# Substitutions in a minibinder designed against a YdhG-like protein

The target is a YdhG-like domain-containing protein from Ekhidna, and the sequence used here may represent a single domain of it.

Target sequence: MSTIQHFILGLDGQQKAIVSYLHHMMLEYDLIGKIRFKIPMYFQKSWVCYLNPIKNDGIELAFLNGYQLSNEQGILQAKNRKMVAGIDIFHVNEIPETAVREIINEALILDQIAKTKN

Starting minibinder, 71 residues: SLRERLLEMLENGEKISAEDEAIMHIILMAYLKEEMKSPSDSDEPVEGTPAYKLAYAIFRYFHNGGKSLNQ

Folding the sequences together gives this model.
Amino acid sequence: MSTIQHFILGLDGQQKAIVSYLHHMMLEYDLIGKIRFKIPMYFQKSWVCYLNPIKNDGIELAFLNGYQLSNEQGILQAKNRKMVAGIDIFHVNEIPETAVREIINEALILDQIAKTKN
Amino acid sequence: SLRERLLEMLENGEKISAEDEAIMHIILMAYLKEEMKSPSDSDEPVEGTPAYKLAYAIFRYFHNGGKSLNQ
Repeated sequence: MSTIQHFILGLDGQQKAIVSYLHHMMLEYDLIGKIRFKIPMYFQKSWVCYLNPIKNDGIELAFLNGYQLSNEQGILQAKNRKMVAGIDIFHVNEIPETAVREIINEALILDQIAKTKN
Repeated sequence: SLRERLLEMLENGEKISAEDEAIMHIILMAYLKEEMKSPSDSDEPVEGTPAYKLAYAIFRYFHNGGKSLNQ
């Protein structure tokens, strides 16, 4: 059982449902998931995104380098942060799957481009 | 050392310059990239090291919008 699966077992309610769903989605992209700073973090070549528990039984899907993302879907929120942008999710059935997948794909492309630039 | 100074600044809630923010970003990304290079023998972080403490403080700084949570 992975450390992320142990993290999920320690969650309840919507947080557990949301993290479980998003973790499965990350595995579809061959992202490597690890617990760092007490939360799930996902990597391709470098850090791509993380899942942060928030108030009201929610989870933020956040991107450390979110300022590089286009936000054409209009769902990422910077929350007065210079680099980080994310989406707050409070019910597993409210995850905007198509938009989230588009954002993940953009983040993976940008990560690949950064590797080739030096 | 620069790393010890940065951690001290973050822990004390000192104002962080744009130059130091750029350095902190590099440090955080390098730390996390190195954590992904580790063999799969252990998926557990090594907490309590100076490197972990600094990286975690930097993460909290950026995740909280550049505001110190310390007084």

The site spans strands and loops of the target. Its aromatic and aliphatic residues include F37, I39, M41, F43, W47, Y50, L64 and M83, accompanied by polar N52 and basic K34, R36, K38, K45, R81 and K82. The starting binder meets this surface with helix 2, helix 3 and the loop between them.

All structures and effects on binding described here are computed, not measured. Each round modifies the best design so far, called the incumbent. Below, target residues are labelled as such, and all others belong to the binder.

## 1. E47→M, Y56→F and H63→R

In the starting design, loop residue E47 forms a salt bridge with target K38. On helix 3, Y56 rests against target F37, and H63 hydrogen-bonds to target Y50 and N52. When E47→M, Y56→F and H63→R are introduced together, predicted binding improves greatly, and the variant becomes the incumbent.

M47 only grazes target K38, while F56 contacts both target F37 and K38. R63 stays against target Y50, keeps the hydrogen bond to target N52 and adds a backbone-mediated one with target R81. The binder also shifts, drawing L28 and M29 off target L64, so the gain cannot be assigned to any one substitution.

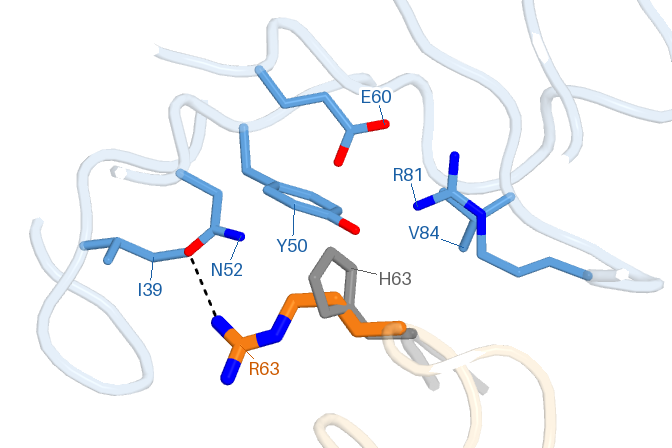
H63→R near target Y50, N52 and R81, with the old side chain in gray, the new one in orange and target residues in blue. Only one of the repeated predictions is pictured each time, with dashes for its possible hydrogen bonds; the text goes by what most predictions agree on, which may be fewer bonds.

## 2. L32→W

L32, on helix 2, lies against target F37 and W47 and shares a backbone-mediated hydrogen bond with the latter. The L32→W variant is predicted to bind far worse and is dropped.

Tryptophan additionally reaches target M41 and L64, but the hydrogen bond disappears and L28 loses target F37. The large indole probably displaces helix 2 from its seat, at a cost that the wider contact does not repay.

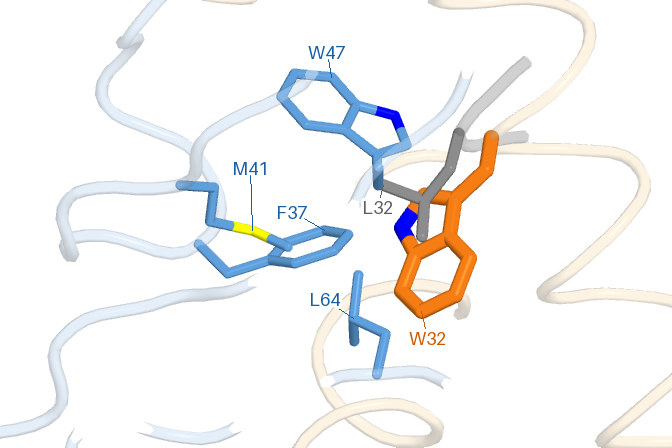
L32→W among target F37, M41, W47 and L64.

## 3. D41→T

Loop residue D41 pairs with target I35 through a hydrogen bond between their backbones. D41→T is best read as neutral for predicted binding, and the incumbent stands.

T41 preserves the pairing and adds a hydrogen bond to target T3. A main-chain interaction can survive a change of side chain, which may explain the tolerance.

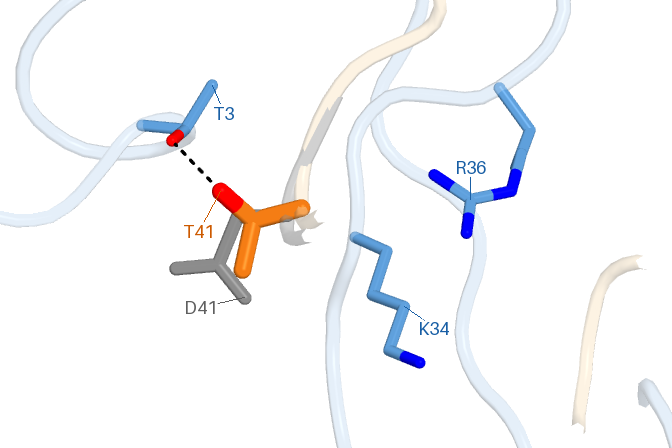
D41→T beside target T3, K34 and R36.

## 4. H25→E, E35→F and R63→N

H25 has only marginal contact with target M83, E35 forms a salt bridge and a backbone-mediated hydrogen bond with target R36, and R63 engages target Y50, N52 and R81. The computed effect of H25→E, E35→F and R63→N is a large reduction in binding, so none is retained.

E25 settles against target M83, and N63 hydrogen-bonds to target Y50 in place of target N52. F35 lies against target R36 with no polar interaction. Losing that charge pair is a plausible cause, although it is not tested alone.

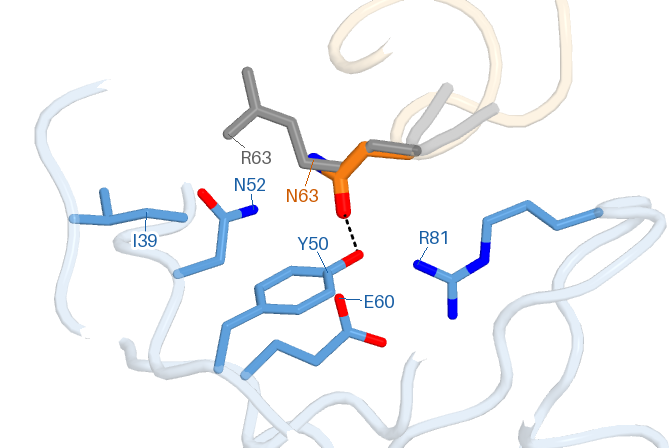
R63→N with target Y50, N52, E60 and R81.

## 5. A30→K, K33→N and A57→K

A30 and A57 make no consistent contact with the target, and K33 just brushes target T116 and K117. The variant carrying A30→K, K33→N and A57→K is predicted to perform on par with the incumbent, which is kept.

Neither new lysine engages the target, and N33 only skims target W47. These helical positions appear too peripheral for the changes to matter much.

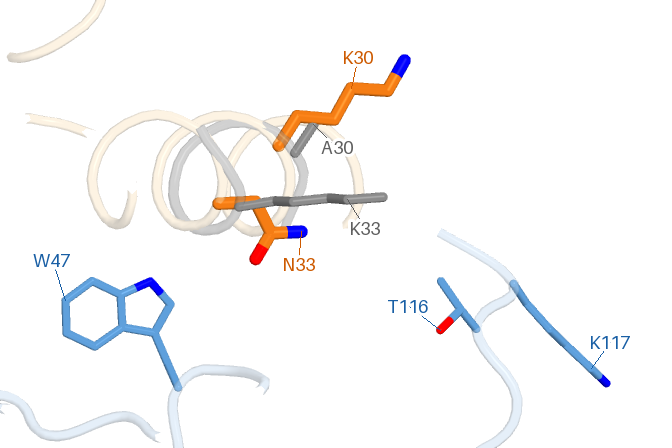
K33→N and A30→K with target W47, T116 and K117.

## 6. L32→I

The incumbent's L32 contacts target F37 and W47. When its isomer is introduced by L32→I, modelled binding weakens, and leucine stays.

I32 touches target F43 and W47 but gives up target F37 and the hydrogen bond with target W47. Because size is unchanged, shape is the likely cause: isoleucine branches next to the backbone and distributes its bulk differently.

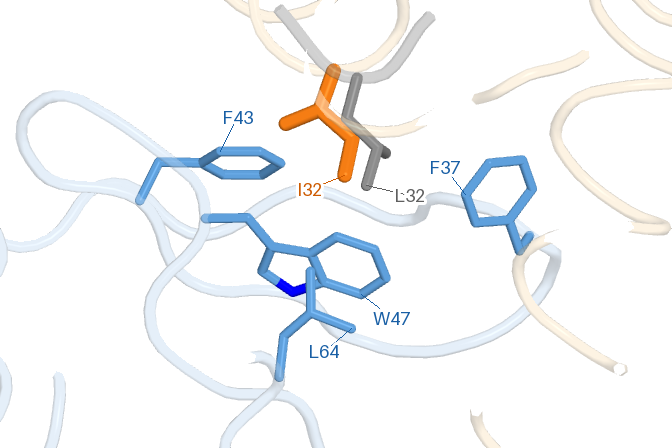
L32→I among target F37, F43, W47 and L64.

## 7. S42→F

S42, in the connecting loop, sits against target T3. The S42→F variant is discarded, with far poorer predicted binding.

Despite its size, phenylalanine makes only glancing contact with target T3. The loop may need a small or polar residue here, but the modest contact changes do not explain so large a loss.

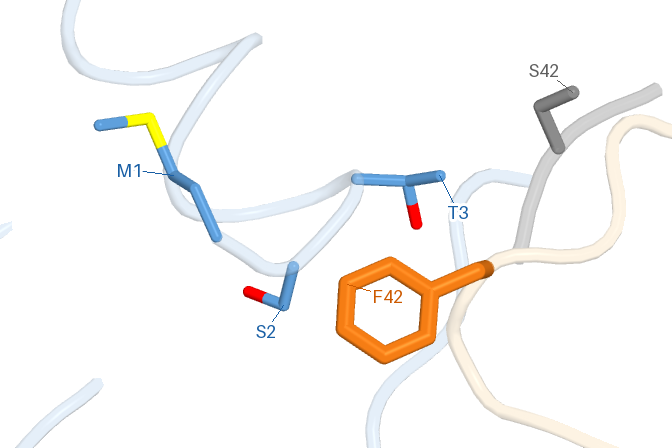
S42→F near target M1, S2 and T3, with the previous binder superposed on the new pose.

## 8. L32→V

This substitution shortens the side chain that spans target F37 and W47. L32→V amounts to a large downgrade in predicted binding and is not adopted.

Like isoleucine, valine contacts target F43 and W47 while losing target F37 and the hydrogen bond. It shares isoleucine's branching and has one carbon fewer, so poorer filling of the space may account for the greater penalty.

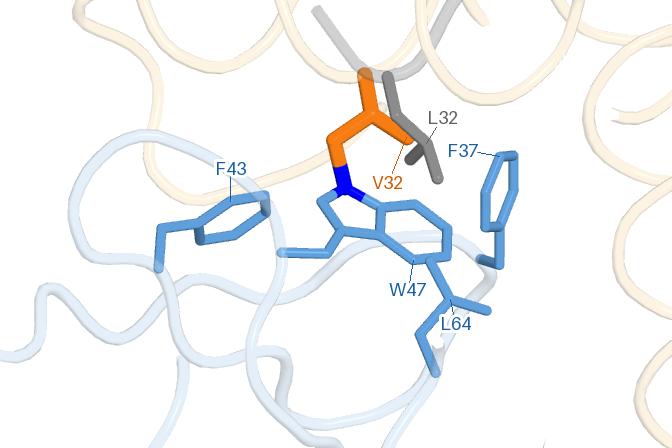
L32→V among target F37, F43, W47 and L64.

## 9. A55→M

The methyl group of A55, on helix 3, rests on target F37. The modelled effect of A55→M is a steep drop in target engagement, and alanine is retained.

M55 still touches target F37 and finds no additional partner, while L32 loses its hydrogen bond with target W47 and M36 loses its packing there. The longer side chain probably crowds a close fit, with consequences that spread to helix 2.

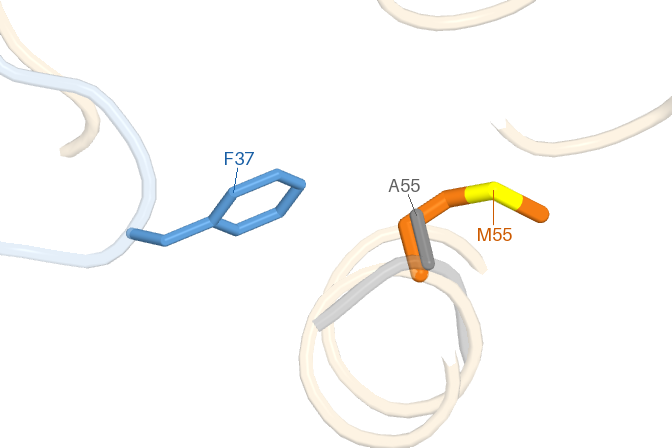
A55→M beside target F37.

## 10. A55→W

Here the same alanine, facing target F37, is exchanged for a large aromatic residue. The A55→W variant is predicted to perform far worse than the incumbent and is set aside.

W55 contacts target F37, but L32 no longer does, and E35 loses its backbone-mediated hydrogen bond with target R36. Together with the methionine result, this suggests that a small residue at position 55 leaves room for both helices to close around the target ring.

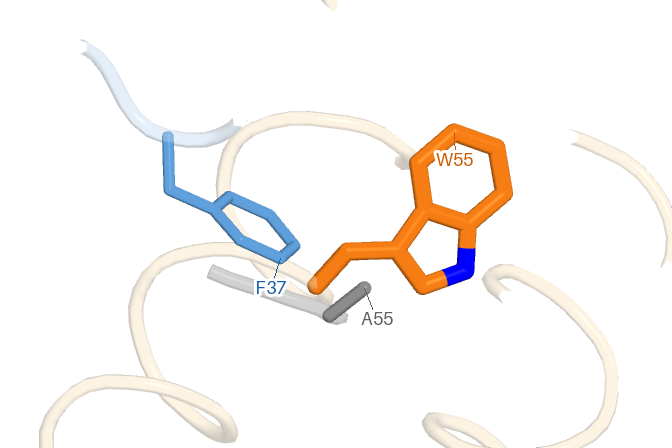
A55→W beside target F37.

## 11. F56→M, R63→T and K67→D

F56 lies against target F37 and K38, R63 engages target Y50, N52 and R81, and loop residue K67 has no stable partner. When F56→M, R63→T and K67→D are introduced, predicted binding is essentially unchanged, and the incumbent remains.

M56 keeps the partners of phenylalanine, and D67 grazes target I54. T63 retains target Y50 and the backbone-mediated bond with target R81 but loses target N52. Neither a ring at position 56 nor arginine at 63 seems indispensable, although opposing effects could cancel.

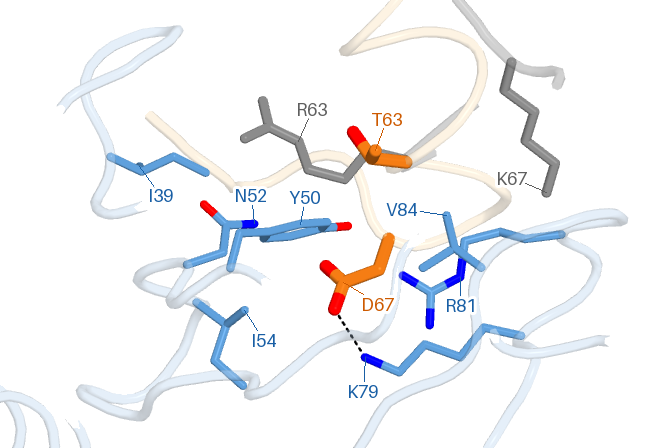
R63→T and K67→D with target Y50, N52, I54 and R81.

## 12. L32→F

This round places an aromatic ring where leucine meets target F37 and W47. The L32→F variant is rejected, its computed binding being much weaker.

F32 keeps both partners and adds target M41 and F43, yet the hydrogen bond with target W47 is lost, as is that between R63 and target R81. Tryptophan, isoleucine and valine also forfeit the bond at position 32, suggesting that leucine's shape lets packing and hydrogen bonding coexist.

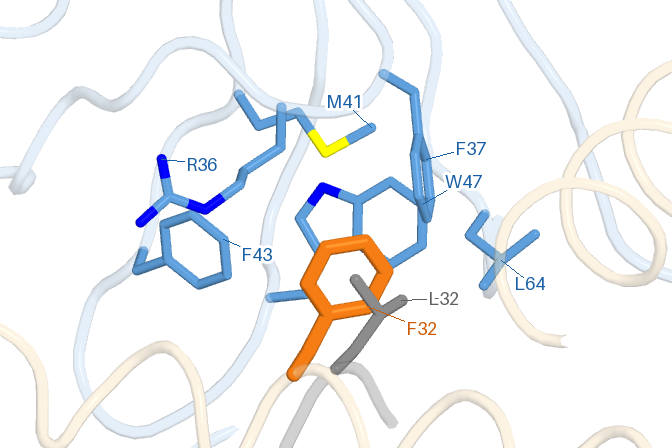
L32→F among target F37, M41, F43 and W47.

## 13. M36→Q

M36, near the end of helix 2, lies along target F43, K45, S46 and W47. M36→Q represents an upgrade in predicted binding, and the variant becomes the incumbent.

Glutamine maintains contact with target F43 and W47 and hydrogen-bonds to the backbone of target K45. Elsewhere, F59 gains target M41. Similar to methionine in length and flexibility, glutamine probably preserves the fit while its amide satisfies a polar main-chain group.

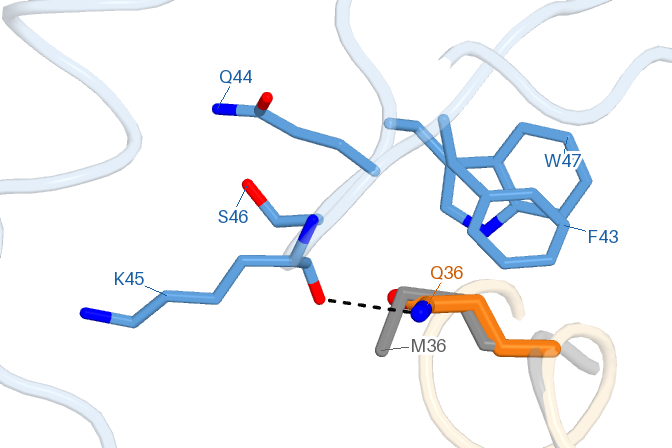
M36→Q beside target F43, K45, S46 and W47.

## 14. Q36→F

Q36 now contacts target F43 and W47 and bonds to the backbone of target K45. The predicted effect of Q36→F is sharply reduced engagement, so glutamine stays.

F36 lies against target I32, K34 and F43, and loop residues S40, D41 and S42 lose their backbone-mediated bonds with target I35 and R36. The rigid ring cannot replace the amide's hydrogen bond and seems to unseat the adjoining loop.

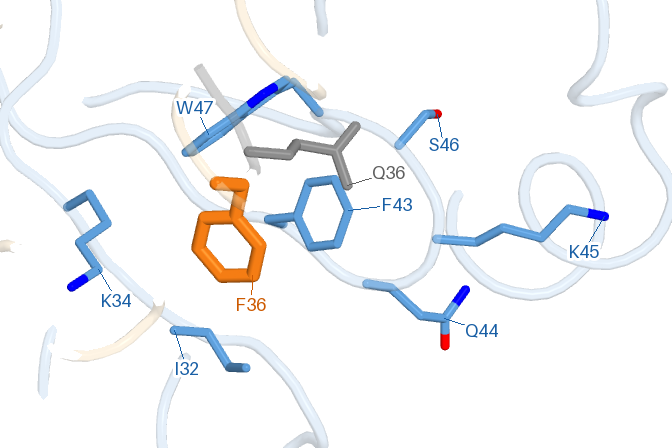
Q36→F with target I32, K34, F43, K45 and W47.

## 15. L28→I, Q36→R and D43→K

L28 touches target F37, and Q36 engages target F43, K45 and W47. D43 lies against target R36 and hydrogen-bonds to the backbone of target F37 and K38. The variant with L28→I, Q36→R and D43→K is predicted to perform far worse than the incumbent and is not carried forward.

The binder shifts, leaving I28 and K43 without stable contacts and R36 only brushing target K82. The salt bridge from E21 to target K82 and the pairing of D41 with target I35 also disappear. Added positive charge may be repelled by this basic site, though the individual effects are unresolved.

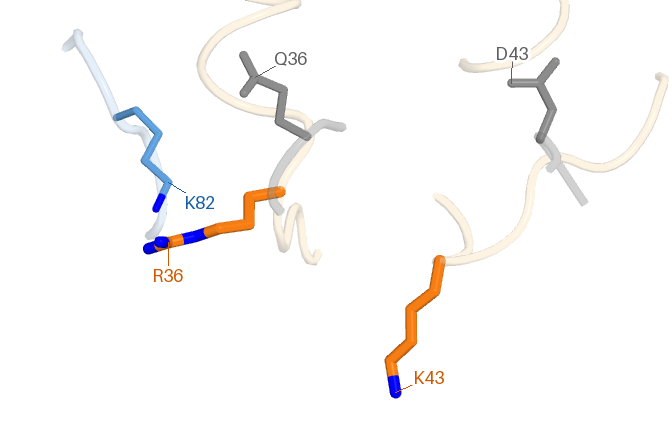
Q36→R and D43→K with target K82, the previous binder being superposed on the new pose.

## 16. I26→K, E35→Q and R63→Q

I26 has no regular target partner, E35 pairs with target R36, and R63 contacts target Y50, N52 and R81. When I26→K, E35→Q and R63→Q are introduced, expected binding is weakened, and the incumbent holds.

K26 stays clear of the target, Q63 hydrogen-bonds to target Y50 and E60, and Q36 loses its bond to target K45. Q35 hydrogen-bonds to target R36 but cannot form a salt bridge. As in round 4, the decline is consistent with a useful charge at position 35, although both rounds also alter other positions, including 63.

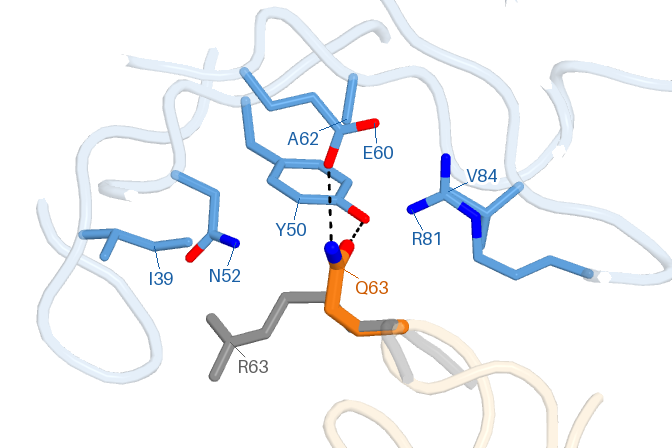
R63→Q with target Y50, N52, E60 and R81.

## 17. D43→L, F56→T and G65→S

D43 bonds to the backbone of target F37 and K38, F56 rests on the same residues, and G65 lightly touches target N80 and R81. The variant combining D43→L, F56→T and G65→S is predicted to bind far worse and is dropped.

No reliable bound arrangement emerges, so new contacts cannot be described. Leucine's side chain cannot accept hydrogen bonds as aspartate's does, and threonine offers less packing surface than phenylalanine, but these explanations remain conjecture.

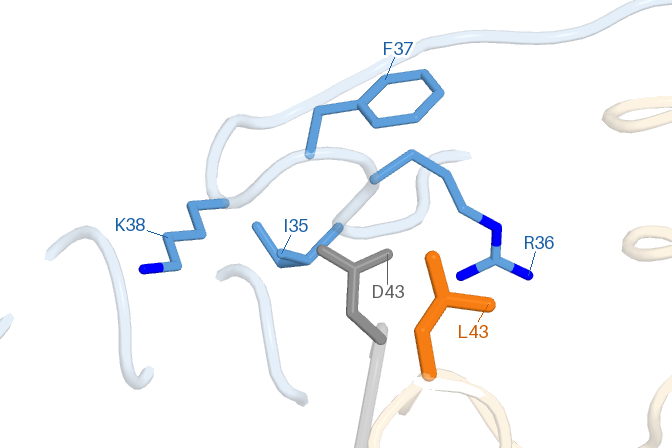
D43→L with target I35, R36, F37 and K38.

## 18. E21→A, F59→Y and K67→L

E21 forms a salt bridge with target K82, F59 nestles among target F37, I39, M41 and Y50, and K67 has no persistent contact. Together, E21→A, F59→Y and K67→L constitute a large downgrade in computed binding and are not kept.

The binder's placement is too uncertain for contacts to be assigned. Removing a charge pair or forcing a hydroxyl into a largely nonpolar pocket could each contribute.

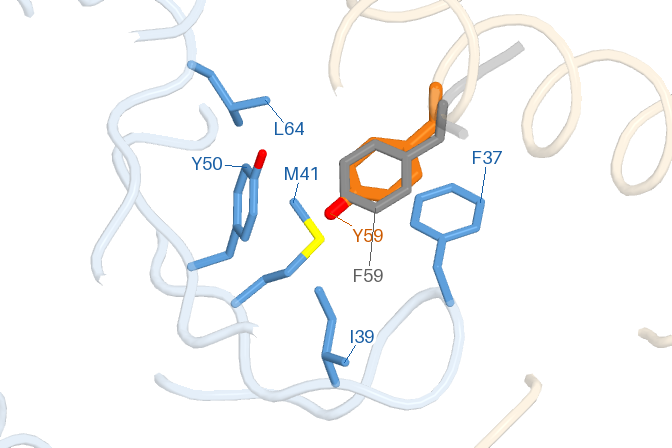
F59→Y with target F37, I39, M41, Y50 and L64.

## Final design and target preferences

The best design is the incumbent from round 13, which carries M36→Q, E47→M, Y56→F and H63→R. Its interface is modelled with confidence, and it is predicted to bind far better than the starting design.

Final sequence: SLRERLLEMLENGEKISAEDEAIMHIILMAYLKEEQKSPSDSDEPVMGTPAYKLAFAIFRYFRNGGKSLNQ

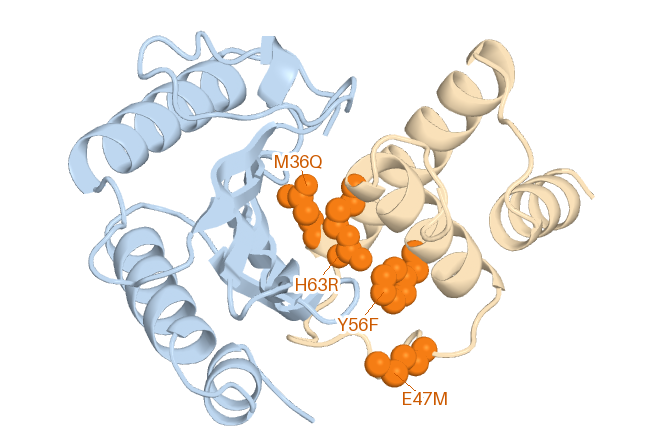
The final complex, with the target in pale blue, the binder in pale orange and side chains that differ from the start as orange spheres.

The predictions favor a closely fitted nonpolar surface around target F37, supplied by binder L28, Y31, L32, Y52, A55, F56 and F59. Single substitutions support leucine at position 32 over larger or β-branched residues, and alanine at 55 over bulky ones. At position 36 they favor glutamine, which combines packing on target F43 and W47 with a hydrogen bond to the backbone of target K45.

The favored designs also hold the loop from S40 to D43 against target I35 through K38 by hydrogen bonds involving the backbone. Position 41 accepts threonine, whereas 42 prefers serine to phenylalanine. Combined substitutions give less direct support for phenylalanine at 59 and for acidic residues at 21, facing target K82, and at 35 and 43, beside target R36. Positions 56 and 63 appear to allow some variation, as do peripheral 30, 33 and 57. The predictions argue against crowding target F37, disturbing the loop's hydrogen bonds, and removing acidic groups or adding basic ones where helix 2 and the loop meet the target's positive charges.